The surface this binder covers on hemerythrin, a protein from the Bacteroidota/Chlorobiota group, is one face of a helix together with the strands and loops beside it. Its middle is largely nonpolar, with an arginine at one end and a cluster of acidic side chains at the other.

The target sequence: MSTPAPNALDVRPLPAGRKLPTALAIFEDLEAGDSFVLVDDSDPTALRTGIEAERPGGVRWVALEEGPPVWSVRVRRRLPE

The starting binder, a 124-residue nanobody: EVQLVESGGGLVQPGGSLRLSCAASGFLLFTYHMSWVRQAPGKGLEWIGRIDIFDTINYNPSLESLVTISRDNSKNTLYLQMNSLRAEDTATYYCARLIHHPLILNTRHYKEVWGQGTTVTVSS

Here is the predicted structure of the unmutated complex.
């Protein structure tokens, strides 16, 4: 059985104010080099900004699907320098 | 440091009500699925229910009519309201952050967090 998109966090059901804290909690649980896919119903630029503010230079952000109506991005925790 | 601290237990008469609290520190409760679990003296663990990150609440069907789970995000506190208590509800009650991470991540890096428990005694 093929694996669905691994490690996806769908934040569309969350209230807007909970999206960033939830994404950060998942990001902080990652090992260095691991990633997850974030799925959102709005442009996730604010989420990117928030994660980068907490871990400057520590995140790789790769767009997978550009909305509207759905955005998907891969969020990767970089290896330490 | 990640910690969970339950409170609000005590002696209550049959038919009575009690609200338990679970205060979290070191993480935000609403970013994880959170559970209530109990253990009657000499018995195994019994799952009571869970509130997930989407505010969906699932209960043990045998307890659903007796309990209500809620969360106050501003106080970072999880609650268990218990009504119509019976002698068989005497137990130590725990809140827990269990293995079910919001994502299917590498679960060997996910550690369960348990509180110390609060004891409820239902006796006349």
């Amino acid at each position: 059985m093929s694996t669905p998109a691994p490690n996806a966090l769908d934040v569309r059901p969350l209230p807007a104010g909970r999206k960033l804290p939830t994404a950060l909690a998942i990001f902080e649980d990652l090992e260095a080099g691991d990633s997850f896919v974030l799925v959102d119903d709005s442009d996730p630029t604010a989420l990117r900004t928030g994660i980068e503010a907490e871990r400057p230079g520590g995140v790789r952000w790769v767009a997978l699907e550009e909305g509207p109506p759905v955005w998907s991005v891969r969020v990767r925790r970089r290896l330490p320098e | 440091e990640v910690q969970l601290v339950e409170s609000g237990g005590g002696l209550v008469q049959p038919g009575g009500s009690l609200r338990l609290s679970c205060a979290a520190s070191g993480f935000l409760l609403f970013t994880y699925h959170m559970s209530w679990v109990r253990q009657a003296p000499g018995k195994g663990l019994e799952w009571i229910g869970r509130i997930d990150i989407f505010d969906t609440i699932n209960y043990n069907p045998s307890l659903e009519s007796l309990v209500t789970i809620s969360r106050d995000n501003s106080k970072n506190t999880l609650y268990l309201q218990m009504n119509s208590l019976r002698a068989e509800d005497t137990a130590t009650y725990y809140c827990a952050r269990l293995i079910h991470h919001p994502l299917i991540l590498n679960t060997r890096h996910y550690k369960e967090v348990w509180g110390q428990g609060t004891t409820v005694t239902v006796s006349s």

Residues are numbered sequentially along each chain, not by an antibody scheme. Every structure and binding effect here is inferred by computation, and none has been measured. Each step modifies the best design so far, the incumbent, and is judged against it.

Step 1 is F to Q at position 30, in the binder's CDR1 loop, where the ring rests against the target's R18 and P21. Predicted binding goes down, and the starting design stays. The variant has no reliable pose, but a flexible, polar glutamine probably covers proline and the arginine stem less well than a flat ring does.

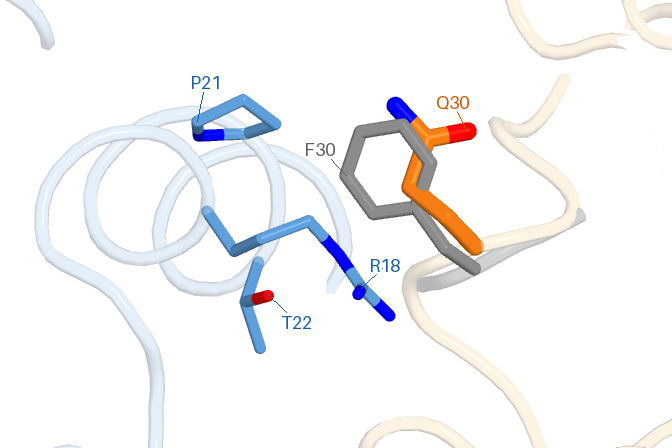
F to Q at position 30, with the old side chain in gray, the new one in orange and the target's R18, P21 and T22 in blue. In every panel, a dashed line is a polar contact in that particular model; the description keeps to bonds found in a majority of the models.

Step 2 is H to E at position 33, a CDR1 residue with no consistent target contact. The predicted call is enhanced binding, so E33 joins the incumbent. The glutamate makes no consistent contact either, which leaves the gain unexplained.

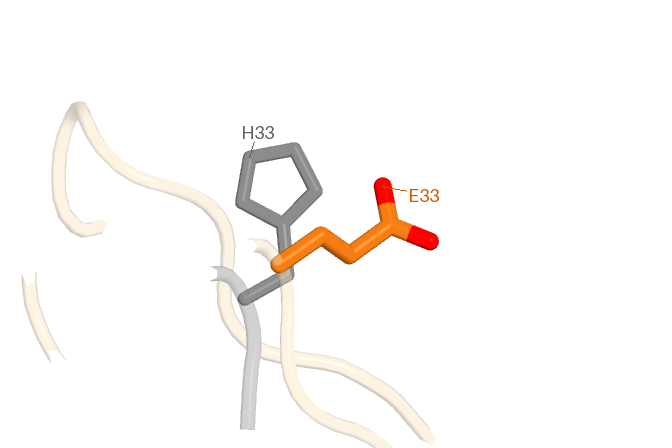
H to E at position 33, with no target residue close enough to draw.

Step 3 is L to K at position 28, where the CDR1 leucine only grazes the target's P21. With lysine present, the binder's hold is expected to loosen sharply, and L28 stays. No dependable pose emerges. So light a contact hardly explains the loss, though the leucine may help shape the loop.

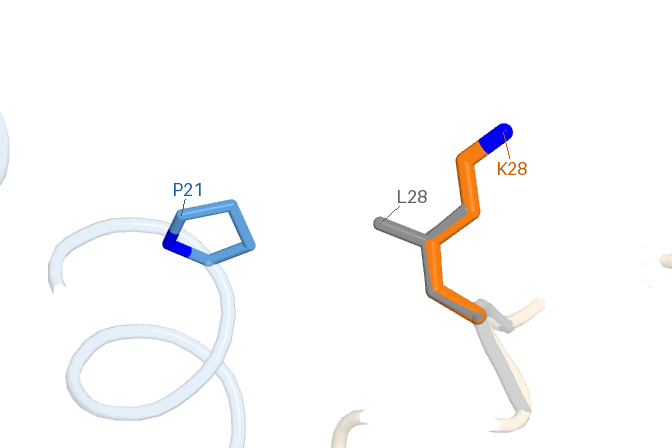
L to K at position 28, laid onto the incumbent's pose beside the target's P21.

Step 4 is I to L at position 53 in CDR2, whose backbone hydrogen-bonds to the target's R18. Checked in silico, it looks like a major downgrade and is dropped. The variant cannot be placed with confidence. Isoleucine branches closer to the backbone than leucine does, which may help hold the loop where that bond can form.

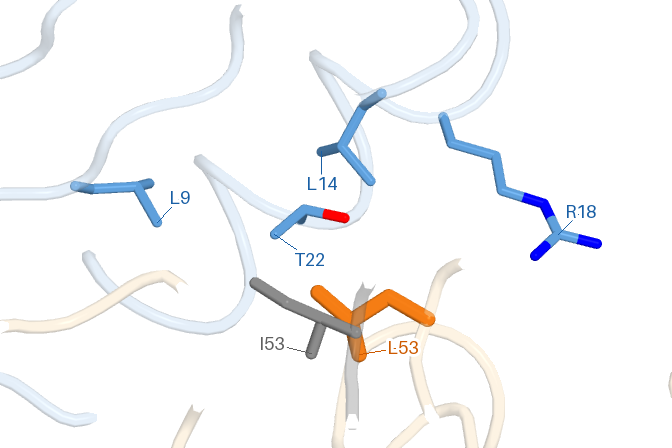
I to L at position 53, with the target's L9, L14, R18 and T22.

Step 5 is F to D at position 30, again replacing the ring that lies on the target's R18 and P21. The variant is predicted to bind far worse, so F30 remains. Aspartate might seem a natural partner for arginine, yet no convincing pose appears. As with glutamine, lost nonpolar packing is a likely cause, perhaps compounded by the cost of burying a charge.

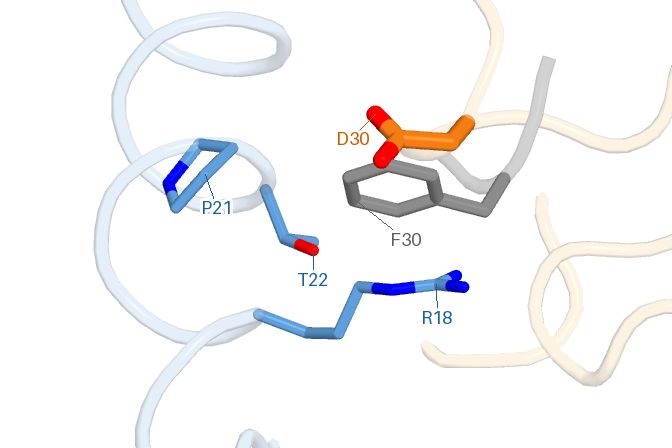
F to D at position 30, with the target's R18, P21 and T22.

Step 6 is Y to F at position 32 in CDR1. The tyrosine leans on the target's A25 and D29 and hydrogen-bonds to the latter. Modelled binding falls relative to the incumbent, which keeps Y32. Phenylalanine still meets A25 but loses both interactions with D29, while the binder's L103 picks up the target's D10. The missing hydroxyl, a good donor to a carboxylate, probably accounts for the drop.

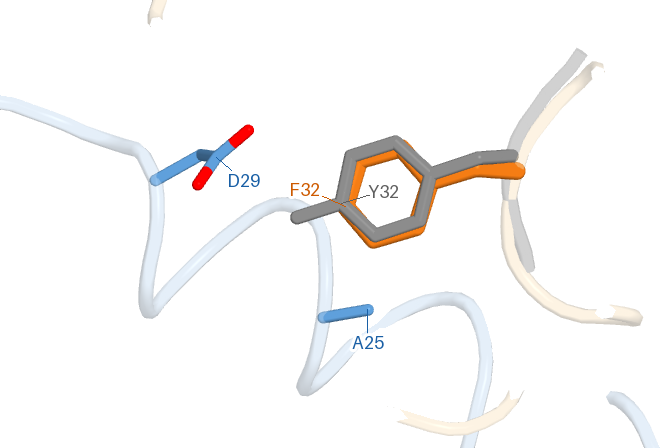
Y to F at position 32, with the target's A25 and D29.

Step 7 is P to G at position 102, a CDR3 residue without a stable target contact. The prediction is stronger binding, and G102 is carried forward alongside E33. Glycine shows no stable contact in this comparison, although later models of the design give it a backbone-to-backbone hydrogen bond with the target's N7. Removing the proline ring may let the loop settle more comfortably.

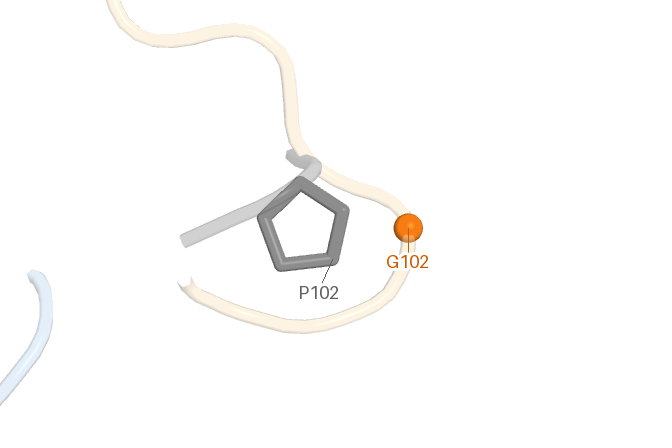
P to G at position 102, with no target residue near enough to show.

Step 8 pairs T to V at position 31 with I to L at position 104. In CDR1, T31 sits against the target's P21, T22 and A25; in CDR3, the backbone of I104 hydrogen-bonds to the target's N7. With both substitutions present, the computed hold weakens greatly, and neither is kept. There is no trustworthy pose, and either change could be responsible.

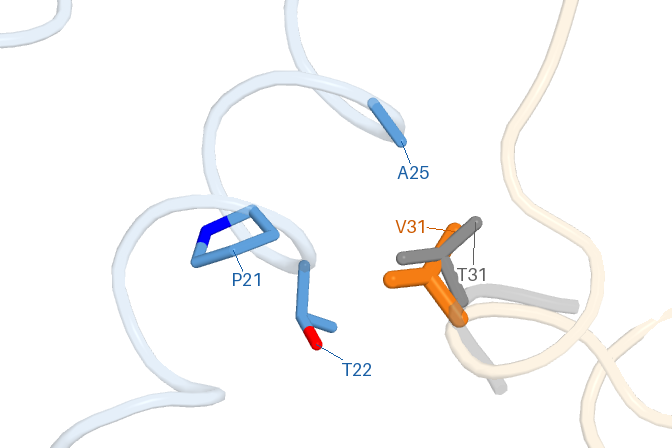
T to V at position 31, with the target's P21, T22 and A25.

Step 9 is I to W at position 104 alone, at the residue whose backbone bonds to the target's N7. In silico this is a severe downgrade, so I104 stays. The variant finds no well-defined pose, possibly because the bulky indole cannot fit where the loop meets the target.

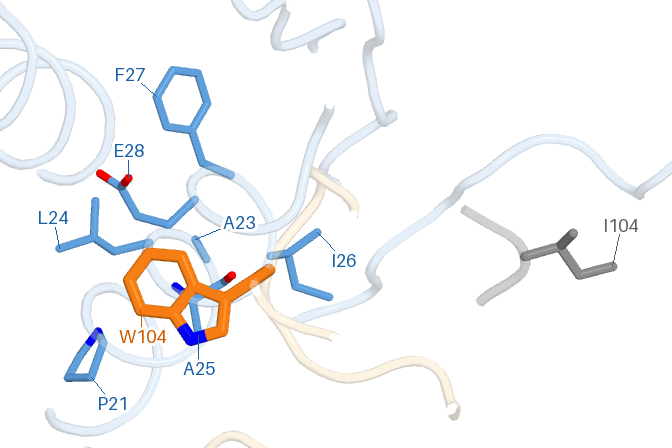
I to W at position 104, laid onto the incumbent's pose near the target's P21 and A23 through E28.

Step 10 is T to Y at position 31, the threonine nestled among the target's P21, T22 and A25. This variant is expected to bind much more weakly and is set aside. Its placement is uncertain, but a site so close to the helix probably has no room for tyrosine.

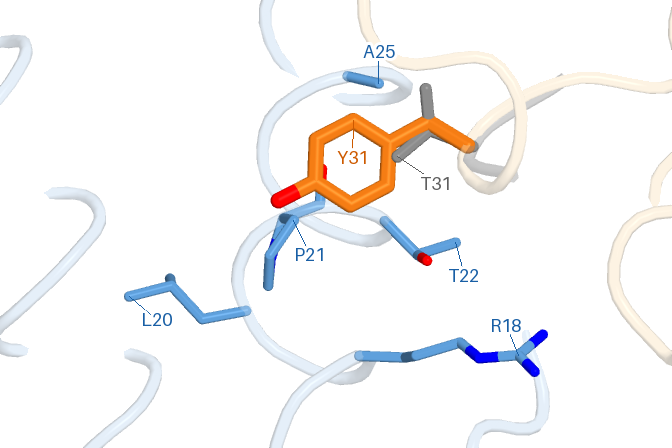
T to Y at position 31, laid onto the incumbent's pose with the target's R18, L20, P21, T22 and A25.

Step 11 makes two CDR3 substitutions, L to I at position 103 and Y to F at position 110. The leucine contacts the target's N7, A8 and I26, while the tyrosine just brushes its D29. Predicted binding goes up, and both enter the incumbent. I103 now lies against the target's A8, L9 and I26, F110 settles onto D29, and the binder's H109 gains a hydrogen bond to the target's E31. A snugger fit is plausible, though this step cannot divide the credit.

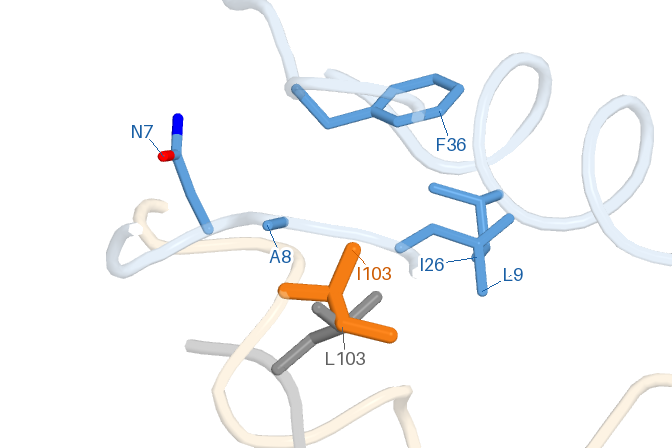
L to I at position 103, with the target's N7, A8, L9, I26 and F36.

Step 12 is I to L at position 103, keeping F110 while reverting the residue that touches the target's A8, L9 and I26. The computed call is reduced binding, so I103 stays. Leucine reaches the same residues, but the binder's I104 loses its contact with the target's I26, and the binder's L105 gains one. This isolates a preference for isoleucine, perhaps through how it positions the neighbouring loop residues. The separate value of F110 remains unknown.

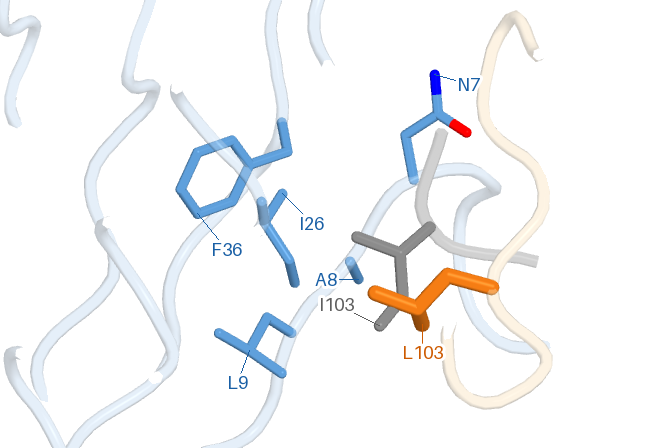
I to L at position 103, with the target's N7, A8, L9, I26 and F36.

Step 13 combines Y to T at position 32 with G to R at position 102. Y32 touches the target's A25 and hydrogen-bonds to its D29, and G102 pairs with the backbone of the target's N7. With these in place, the hold is predicted to slacken drastically, and the incumbent stands. Neither new residue keeps a lasting contact, and the binder's H100 leaves the target's I26. Threonine is probably too short to reach D29, and arginine may distort CDR3, but the effects cannot be separated.

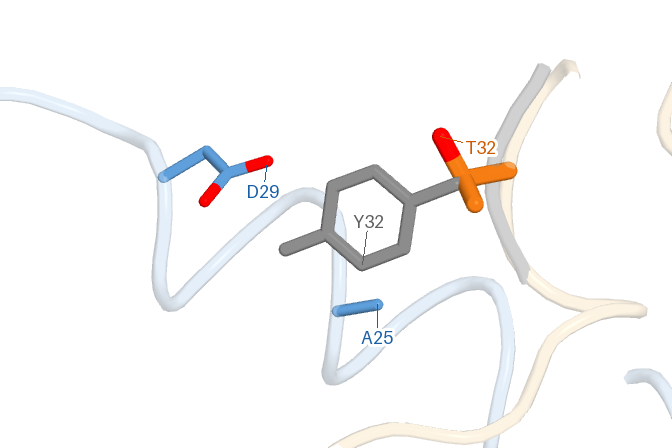
Y to T at position 32, with the target's A25 and D29.

Step 14 joins T to V at position 31 with L to T at position 105. T31 meets the target's P21, T22 and A25, and L105 in CDR3 rests on its N7. The computational check shows a large downgrade, and the pair is discarded. V31 keeps the same neighbours, and T105 hydrogen-bonds to N7. The binder's H101 also bonds to the target's D29, and its I104 reaches the target's L30. Against that, the binder loses the bond from Y32 to D29 and the contact from H100 to I26. The interface seems to rearrange at a net cost, with neither substitution singled out.

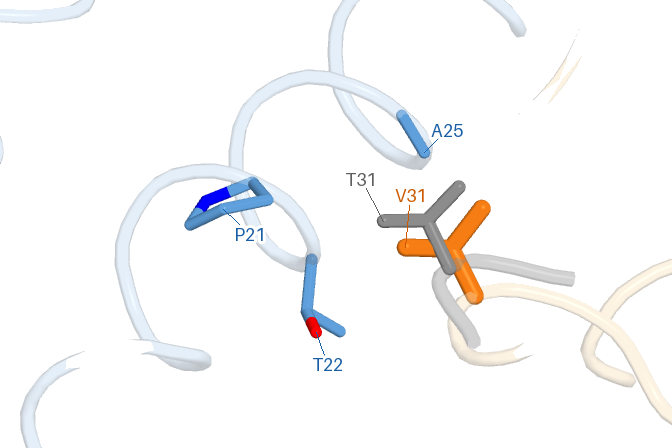
T to V at position 31, beside the target's P21, T22 and A25.

Step 15 is F to W at position 30 plus F to K at position 54. F30 covers the target's R18 and P21, while F54 in CDR2 covers its D10, P13 and L14. The variant binds far worse in the prediction, so both phenylalanines stay. No reliable pose is found. Tryptophan may be too large, or lysine may be a poor cover for proline and leucine, or both.

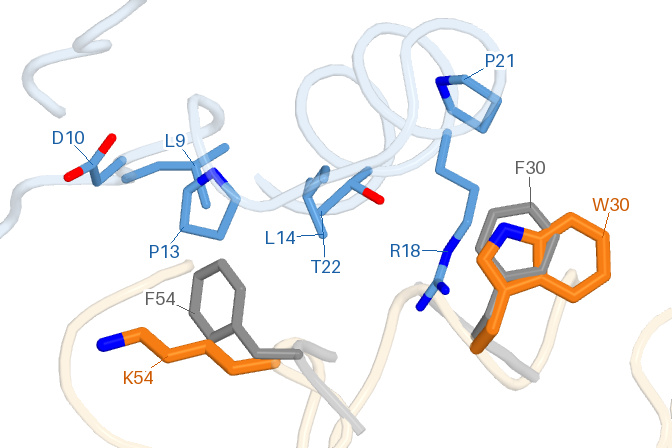
F to W at position 30 and F to K at position 54, laid onto the incumbent's pose with target residues including D10, P13, L14, R18 and P21.

Step 16 is F to Y at position 30 with T to V at position 31, neighbours that together span the target's R18, P21, T22 and A25. Predicted binding drops steeply, and the incumbent is unchanged. The pose is unresolved. One substitution adds a hydroxyl and the other swaps one for a methyl, and either might upset the fit against the helix.

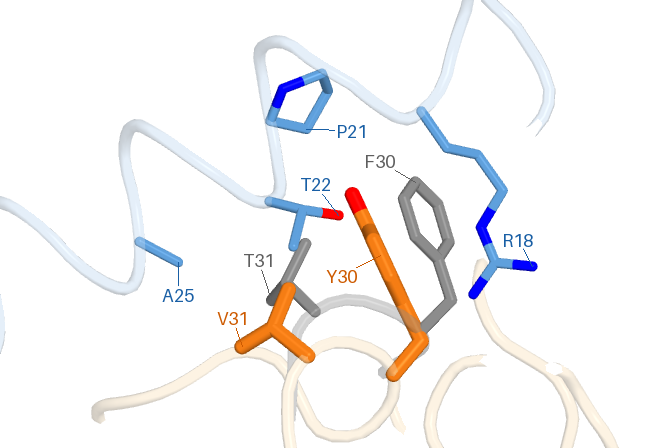
F to Y at position 30 and T to V at position 31, with the target's R18, P21, T22 and A25.

The best design overall comes from step 11, with H to E at position 33, P to G at position 102, L to I at position 103 and Y to F at position 110. It is predicted to bind far better than the start, with moderate confidence in the modelled interface.

Its sequence: EVQLVESGGGLVQPGGSLRLSCAASGFLLFTYEMSWVRQAPGKGLEWIGRIDIFDTINYNPSLESLVTISRDNSKNTLYLQMNSLRAEDTATYYCARLIHHGIILNTRHFKEVWGQGTTVTVSS

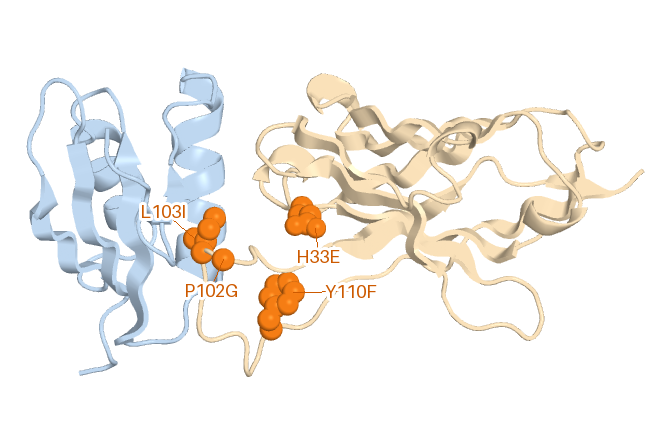
The whole final complex, with the target in pale blue, the binder in pale orange and the side chains that differ from the start as orange spheres.

Along the target's helix, the predictions favor a closely fitted CDR1: phenylalanine at binder position 30 for R18 and P21, a small threonine at 31, and tyrosine at 32 to bond with D29. In CDR2 they favor isoleucine at 53, with its backbone bonded to the target's R18. Beside it, the model has F54 covering the target's P13 and L14, and the untested D55 forming a salt bridge to R18.

In CDR3, they favor glycine over proline at 102 and isoleucines at 103 and 104 around the target's I26. The binder's N106, H109 and F110 line the acidic edge formed by the target's D29, E31 and D34. Leucine at binder position 28 and glutamate at 33 are also preferred, despite little or no direct contact.

The predictions argue against polar or charged replacements at 30, lysine at 28, bulky rings at 31 or 104, and removing the hydroxyl at 32. Valine at 31 appears only in pairs, all of which fare badly. Even exchanging isoleucine for leucine costs predicted binding at 53 and 103, so this surface appears to need the right side-chain shape as well as nonpolar character.